Biochemist: What surface does this nanobody cover on its target, the ShKT domain-containing protein from Rhabditida?

Structural biologist: A largely helical patch rich in phenylalanine, with adjoining loops and a rim of arginines and lysines. The structures and binding outcomes here are all predictions, with no measurements behind them.

Biochemist: The target sequence is: MAFSSRNKPIIYIAVLPCCRDRFGQFACQALRKSQPATFEKRCLSDHDFHTIDCCMECRSYIENNKIDPDNARSLFKAPQVCKDKRSIFFCRKFKTNGIGKFSCADAQFAIRVCRASCGYCSDLIYGVEKVAPPCQ

The starting nanobody, numbered sequentially along the chain, is: QVQLVETGGGLVQAGGSLRLSCAASGNILSDDLLGWFRQAPGKQRELVAAIIDEDFIHYADSVKGRFTISRDNTKGSVYLQMNSLKPEDTAVYYCAALPDSDSRPARWYWGRGTQVTVSS

Here is the predicted structure of the unmutated complex.
Amino acid sequence: MAFSSRNKPIIYIAVLPCCRDRFGQFACQALRKSQPATFEKRCLSDHDFHTIDCCMECRSYIENNKIDPDNARSLFKAPQVCKDKRSIFFCRKFKTNGIGKFSCADAQFAIRVCRASCGYCSDLIYGVEKVAPPCQ
Amino acid sequence: QVQLVETGGGLVQAGGSLRLSCAASGNILSDDLLGWFRQAPGKQRELVAAIIDEDFIHYADSVKGRFTISRDNTKGSVYLQMNSLKPEDTAVYYCAALPDSDSRPARWYWGRGTQVTVSS
């Protein structure tokens, strides 16, 4: 969570979101079964798919198939194209004062809408050892 | 530059349903944030539901599972389907929009509100 001093810029430290299947467990399993090669490729190279959309299913697939971490190296650093989907003026509104899930504190919003403004373009939040816990 | 007009409020018995509609006009984009807020007598205005698109919807905990927000970009409308209404849902409901701009800070626009009254 961000904090501030009146005379210094606000420093917001992003953390990886807890792991869940945004598409739903059933939908993620169906994607894996119907298109297994495409599913694996997305789990290893698509930040949003791996982190948000089918996080639990991708993690289980990688563990069960003993996938070499080198095959997922792109996920351990910020994406090459990393920017806000909305304007800086829109995203500034949600850096410290959001409404519900529309906030940099919500990783789905941060990653998909205001990625740069919320600090998700820094390599510091990615890494092999940074394994987000399952969502409760 | 944005005008919001709510309709669909009224009196309903507990357990009933209402559908609120909001016609939005002016400089509204298909991915601008739209929402519904409510204000009960003696209370602060609170967020009920907000939407950017079908993948980005937020509900207040008190209405989750009972209310559904949706939008129709071809009509410029946002809707709130309210099911299983409770007396605690009694309030003036406001449509709200937060349009994006490359040149100016984002600012909320508000409708005039529509009264929803849920009787026991």

The first candidate combines L33Y, F56D and L98Q. Would they tighten or loosen the predicted grip?

Structural biologist: Leu33 in CDR1 touches the target's Phe94 and Phe102, Phe56 in CDR2 lies against its Phe102, Gln108, Phe109, Arg112 and Val113, and Leu98 in CDR3 meets its Lys93 and Phe94. The changes are predicted to loosen it, and no reliable pose emerges. Polar groups probably suit this greasy surface poorly, though no single change can be blamed. The start remains the working design.

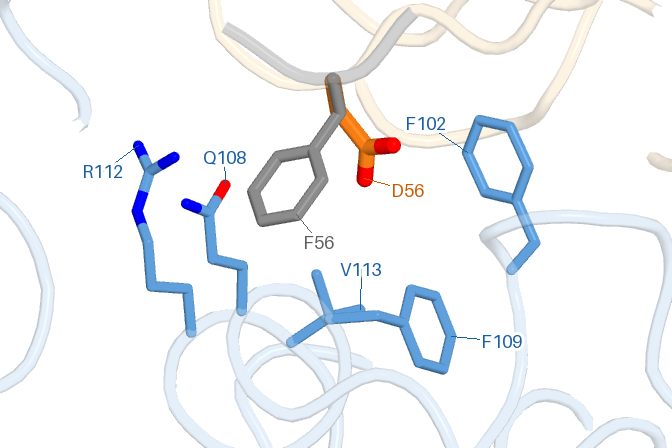
F56D on the earlier pose near target Phe102, Phe109 and Arg112, with the old side chain gray, the new one orange and target residues blue. Throughout, dashed lines are the polar contacts of just the one model drawn; some don't hold up in repeat predictions, and the text doesn't count them.

Biochemist: Pro99 in CDR3 has no lasting contact with the target. Is P99R predicted to bring stronger binding?

Structural biologist: Yes, the predicted binding is stronger, so this becomes the working design. Arg99 makes no lasting contact either. Elsewhere, the binder's Ile52 and Leu98 gain the target's Phe90 and its Phe37 reaches target Ile99, while a few contacts lapse, including Asp55's salt bridge to target Arg112. Removing proline may let the loop settle differently.

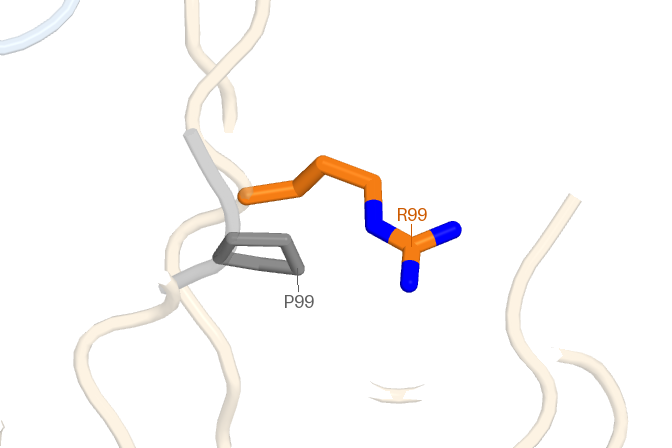
P99R, with no target residue close enough to draw.

Biochemist: Asp31 in CDR1 now lies against the target's Arg86 and forms a salt bridge with it. Is D31I better, worse or the same?

Structural biologist: Far worse in the prediction, with no dependable pose. Losing the charge pairing may matter in this design, or a branched side chain may fit the loop badly.

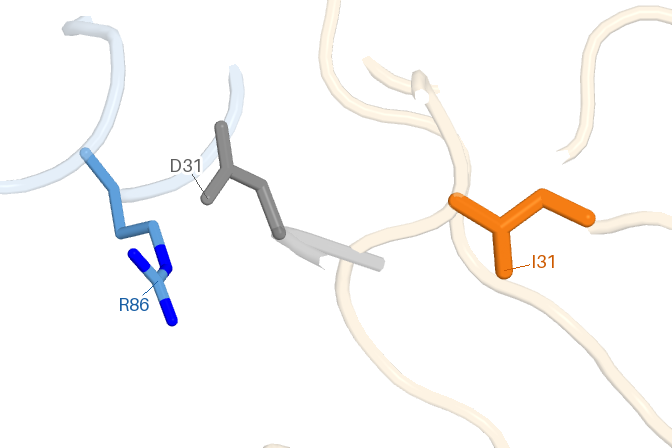
D31I on the earlier pose, beside target Arg86.

Biochemist: Phe56 touches the target's Phe102, Gln108, Arg112 and Val113. If the working design acquires F56L, which way does predicted binding move?

Structural biologist: Sharply downward, the models suggest, and the binder cannot be placed with confidence. Leucine is still hydrophobic, but may fill this site less well with the loops as they stand.

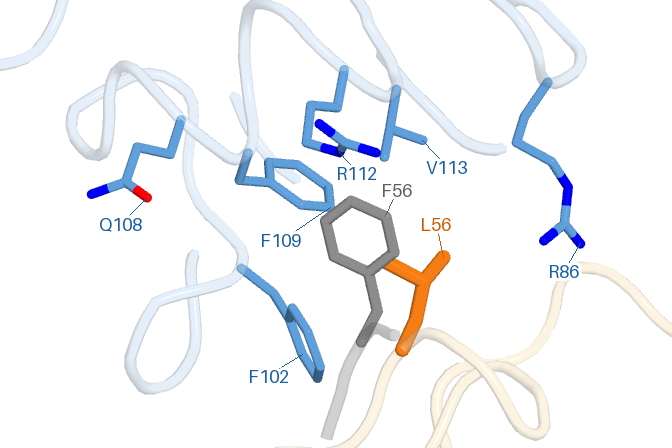
F56L among target Phe102, Gln108, Phe109, Arg112 and Val113.

Biochemist: Leu98 sits against the target's Phe90, Lys93 and Phe94. Which is expected to bind more tightly, the L98F candidate or the working design?

Structural biologist: The working design, by a wide predicted margin. The candidate has no convincing pose. A ring might seem suited to those phenylalanines, but perhaps its bulk is hard to accommodate in this setting.

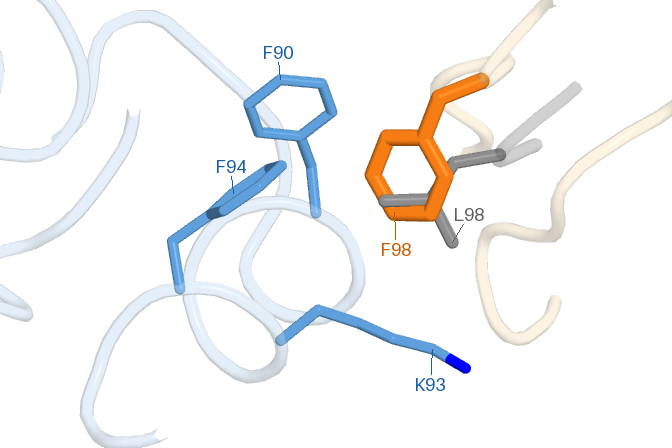
L98F beside target Phe90, Lys93 and Phe94.

Biochemist: I need a binder at least as good as the working design. Does combining I52E, D100R and P105K clear that bar?

Structural biologist: Ile52 in CDR2 touches the target's Phe90 and Phe102. In CDR3, Asp100 rests on target Arg86 and Phe90 and hydrogen-bonds to Ser87, while Pro105 meets target Phe89. The candidate is predicted to fall far short, with its placement unresolved. Charges among aromatic rings and an arginine facing an arginine are plausible causes, but I cannot separate them.

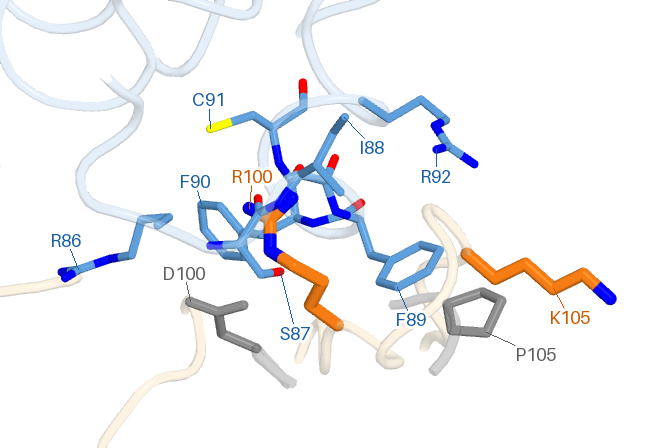
D100R and P105K on the earlier pose, near target Arg86, Ser87, Phe89 and Phe90.

Biochemist: Would D100L alone tighten or loosen the modelled grip?

Structural biologist: It replaces the aspartate that hydrogen-bonds to the target's Ser87, backbone included. The predicted grip loosens greatly, and no trustworthy pose remains. Leucine cannot make those bonds, which probably help anchor CDR3.

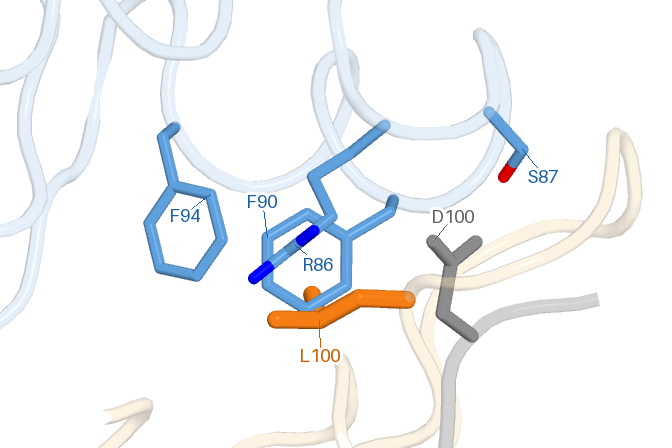
D100L on the earlier pose, near target Arg86, Ser87 and Phe90.

Biochemist: Arg107 in CDR3 only grazes the target's Lys93. Is R107L expected to strengthen binding?

Structural biologist: No, predicted binding weakens, and the pose becomes uncertain. So slight a contact does not explain that. The working design still carries only P99R.

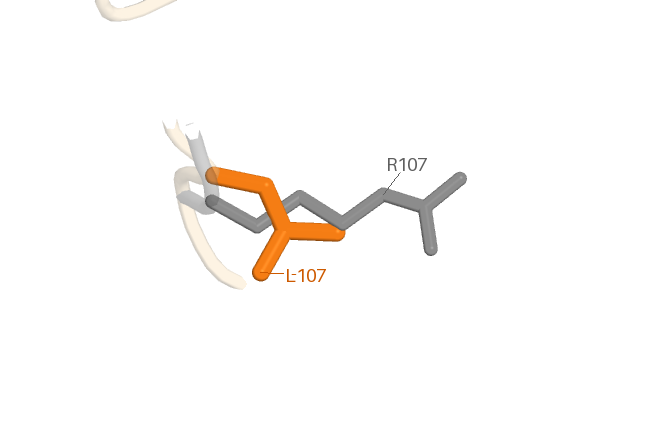
R107L, with no target residue within drawing range.

Biochemist: Is a candidate with F56L, L98F and D102P together better, worse or the same?

Structural biologist: Phe56 lies by the target's Phe102 and Arg112, Leu98 by its Phe90, Lys93 and Phe94, and CDR3's Asp102 just brushes its Ser87 and Phe89. The prediction is better, and all three changes enter the working design. Leu56 trades target Val113 for Phe109, Phe98 adds target Ile99, and Pro102 has no persistent contact. The binder's Asp32 also regains a salt bridge to target Arg86.

F56L and L98F each fare much worse alone, so context matters. They may complement each other, or proline may reshape CDR3 to accommodate them.

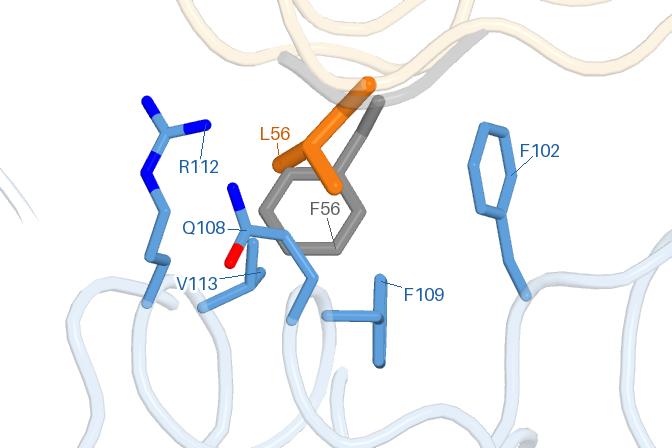
F56L near target Phe102, Gln108, Phe109 and Arg112, with the old binder laid onto the new pose.

Biochemist: Asp55 in CDR2 now forms a salt bridge with the target's Arg20 and touches its Arg22. Where would D55N move the computed binding?

Structural biologist: Far downward, by prediction. Asn55 keeps only a backbone hydrogen bond to target Arg22. The binder's Asp53 also loses its salt bridge to target Arg112, and Leu56 leaves target Phe109. The shape hardly changes, so this arginine-rich rim probably needs the negative charge.

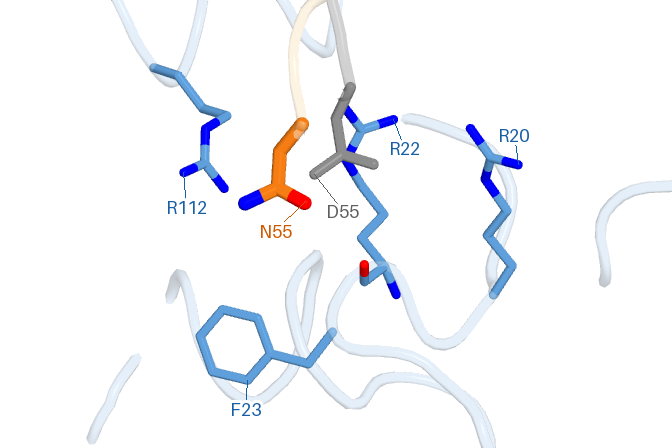
D55N near target Arg20, Arg22 and Arg112.

Biochemist: Asp100 currently pairs with the target's Arg86, hydrogen-bonds to its Ser87 and the Phe90 backbone, and rests on Phe90. Which is predicted to bind more tightly, D100G or the working design?

Structural biologist: The working design is expected to. Gly100 merely skims target Lys93 and the pose shifts, with the binder's Asp31 moving from target Arg86 to Phe90 and Lys93. That fits the idea of Asp100 holding the binder in register.

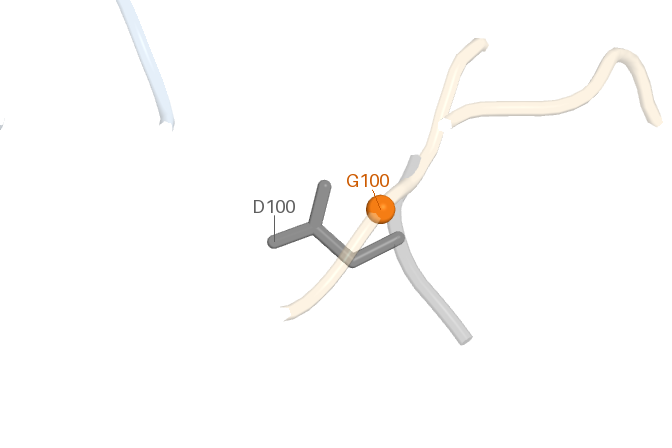
D100G, with the old binder laid onto the new pose and no target residue close enough to draw.

Biochemist: Does D100M at least match the working design?

Structural biologist: It gives up the same links to the target's Arg86, Ser87 and Phe90, and is predicted to fall well short, without a credible pose. Methionine restores bulk but presumably cannot replace the carboxylate's hydrogen bonds.

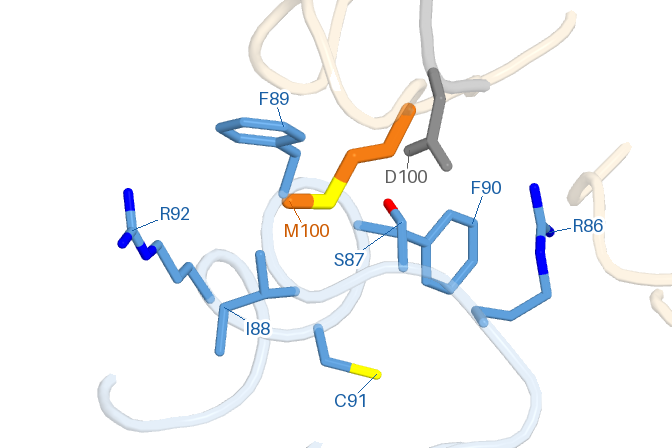
D100M on the earlier pose, near target Arg86, Ser87 and Phe90.

Biochemist: Leu56 contacts the target's Phe102, Gln108, Phe109 and Arg112. Would reverting it with L56F tighten or loosen the predicted grip?

Structural biologist: Loosen it greatly in the models, leaving no secure placement. With Phe98 and Pro102 in the binder, leucine is preferred and stays. Rings at both 56 and 98 fare badly with or without that proline, perhaps because the interface cannot seat both at once.

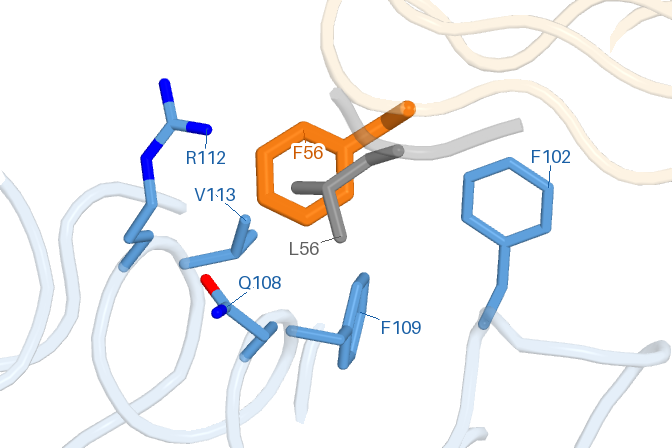
L56F among target Phe102, Gln108, Phe109 and Arg112.

Biochemist: Are L29M, L33F and L56G together predicted to bring stronger binding?

Structural biologist: Leu29 in CDR1 has no regular target contact, Leu33 nestles against the target's Phe94, Ile99 and Phe102, and Leu56 covers its Phe102 and neighbors. Predicted binding is much weaker, and no pose is well supported. Glycine may leave a gap and phenylalanine may crowd the core, but neither effect is isolated.

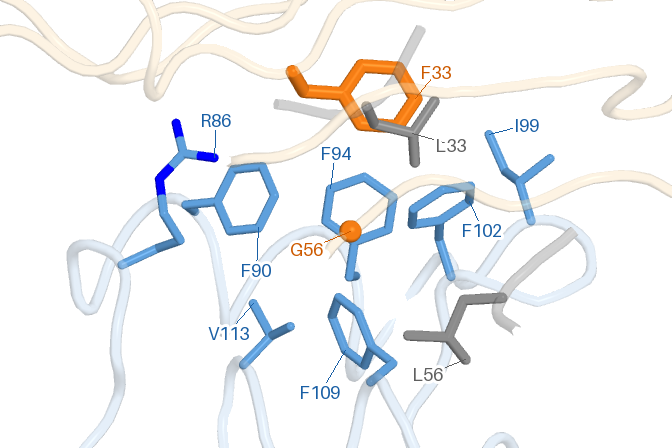
L33F and L56G near target Phe94, Ile99, Phe102 and Phe109.

Biochemist: Asp32 in CDR1 forms a salt bridge with the target's Arg86. Is D32A better, worse or the same?

Structural biologist: Far better, as computed, and it joins the working design. Ala32 makes no sustained contact. The binder's Asp55 regains target Arg112, while Asp100 loses its salt bridge to target Arg86 and Leu56 loses target Gln108 and Phe109. These contacts do not readily explain the gain. Perhaps the binder's aspartates around that arginine are too crowded, and removing one eases repulsion.

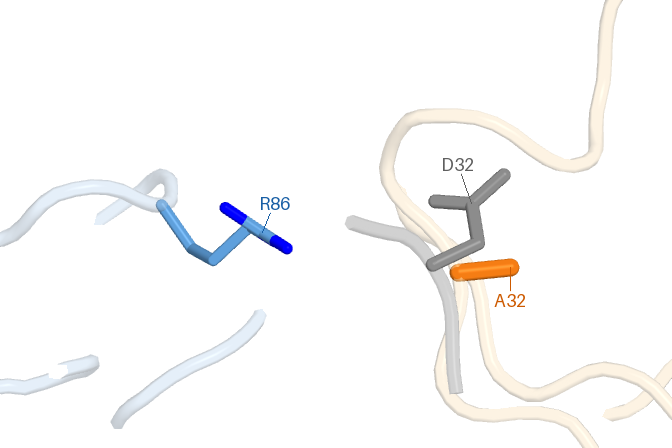
D32A beside target Arg86.

Biochemist: If the working design acquires I52V, D55E and L56F, which way does modelled binding go?

Structural biologist: Ile52 now touches the target's Phe90, Phe102, Phe109 and Val113, Asp55 pairs with its Arg112, and Leu56 meets its Phe102 and Arg112. Predicted binding drops steeply, and the arrangement is left in doubt. Though all three changes are conservative, L56F already fares badly alone, so the other two cannot be judged.

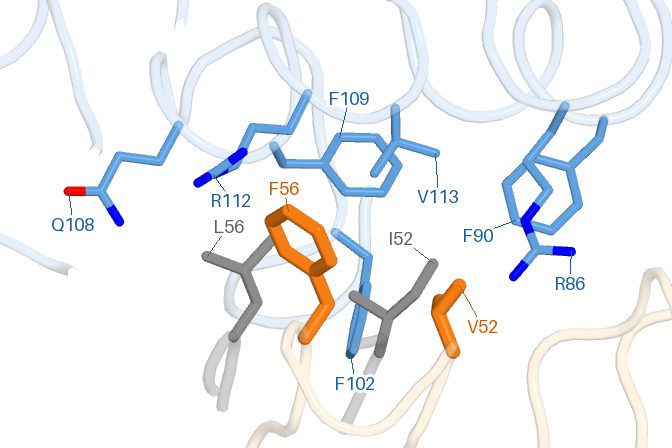
L56F and I52V near target Phe90, Phe102, Phe109, Arg112 and Val113.

Biochemist: Ala50 in CDR2 makes only glancing contact with the target's Phe102. Which is expected to bind more tightly, A50L or the working design?

Structural biologist: The working design, by a large computed margin. Leu50 does reach target Ile99 and Phe102, but the binder's Leu33 and Phe98 both lose target Ile99. The extra bulk seems to displace existing packing.

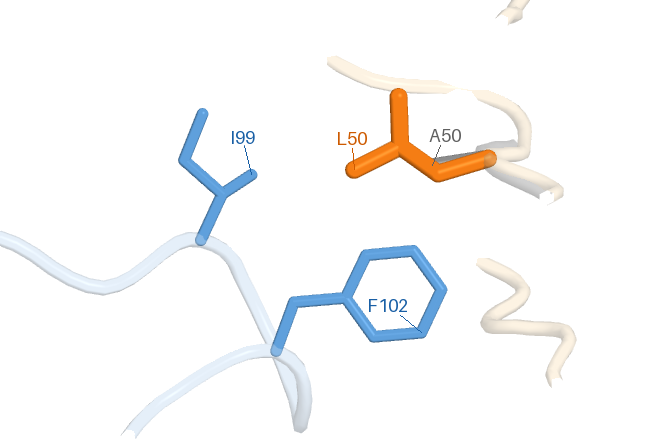
A50L against target Ile99 and Phe102.

Biochemist: Asp31 now makes a backbone hydrogen bond to the target's Arg86. Is D31W at least as good as the working design?

Structural biologist: Yes, it roughly matches it in the prediction, and the working design keeps Asp31. Trp31 scarcely reaches target Arg86, while the binder's Leu56, Asp100 and Ser101 pick up target Gln108, Arg86 and Ser87, respectively. Asp31 has no salt bridge to lose here, which may explain the contrast with D31I.

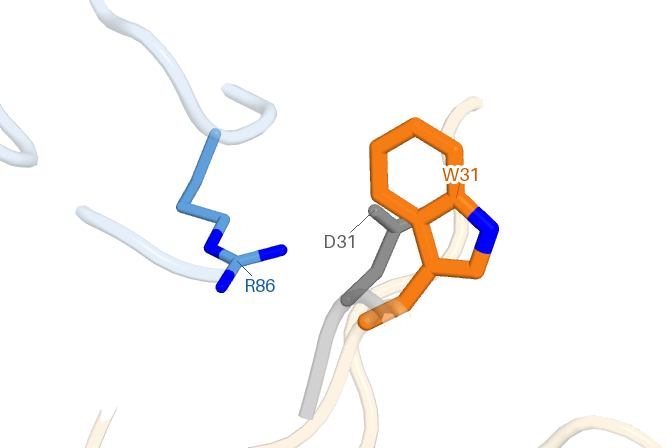
D31W beside target Arg86.

Biochemist: Which design is best overall?

Structural biologist: The one carrying D32A, F56L, L98F, P99R and D102P, predicted to bind far better than the start, with a confidently modelled interface. Its sequence is: QVQLVETGGGLVQAGGSLRLSCAASGNILSDALLGWFRQAPGKQRELVAAIIDEDLIHYADSVKGRFTISRDNTKGSVYLQMNSLKPEDTAVYYCAAFRDSPSRPARWYWGRGTQVTVSS

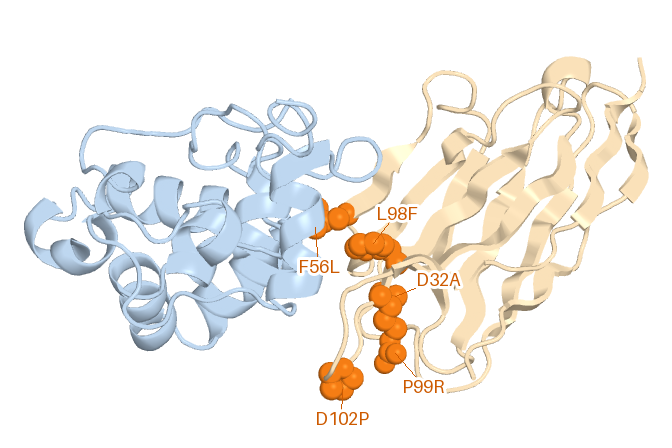
The whole final complex, with the target pale blue, the binder pale orange and side chains that differ from the start as orange spheres.

Biochemist: So what does this target want from a binder?

Structural biologist: The predictions favor a closely fitted hydrophobic center. The binder's Leu33, Ile52, Leu56 and Phe98 cover the patch around target Phe90, Phe94 and Phe102. Its Leu47 and Trp108 meet target Ile99, and His58 hydrogen-bonds to the backbone of target Lys101. Leu56 and Phe98 are favored in combination, alongside Pro102, with Arg99 helping indirectly.

At the rim, they favor selectively placed acids: binder Asp55 facing the target's arginines, Asp53 pairing with target Arg86 and Asp100 bonding to target Ser87. Binder position 32 does better as alanine despite losing a salt bridge. They disfavor neutralizing Asp55, replacing Asp100 or Arg107, enlarging Ala50, having rings at both 56 and 98, and combinations that put charges in the hydrophobic center.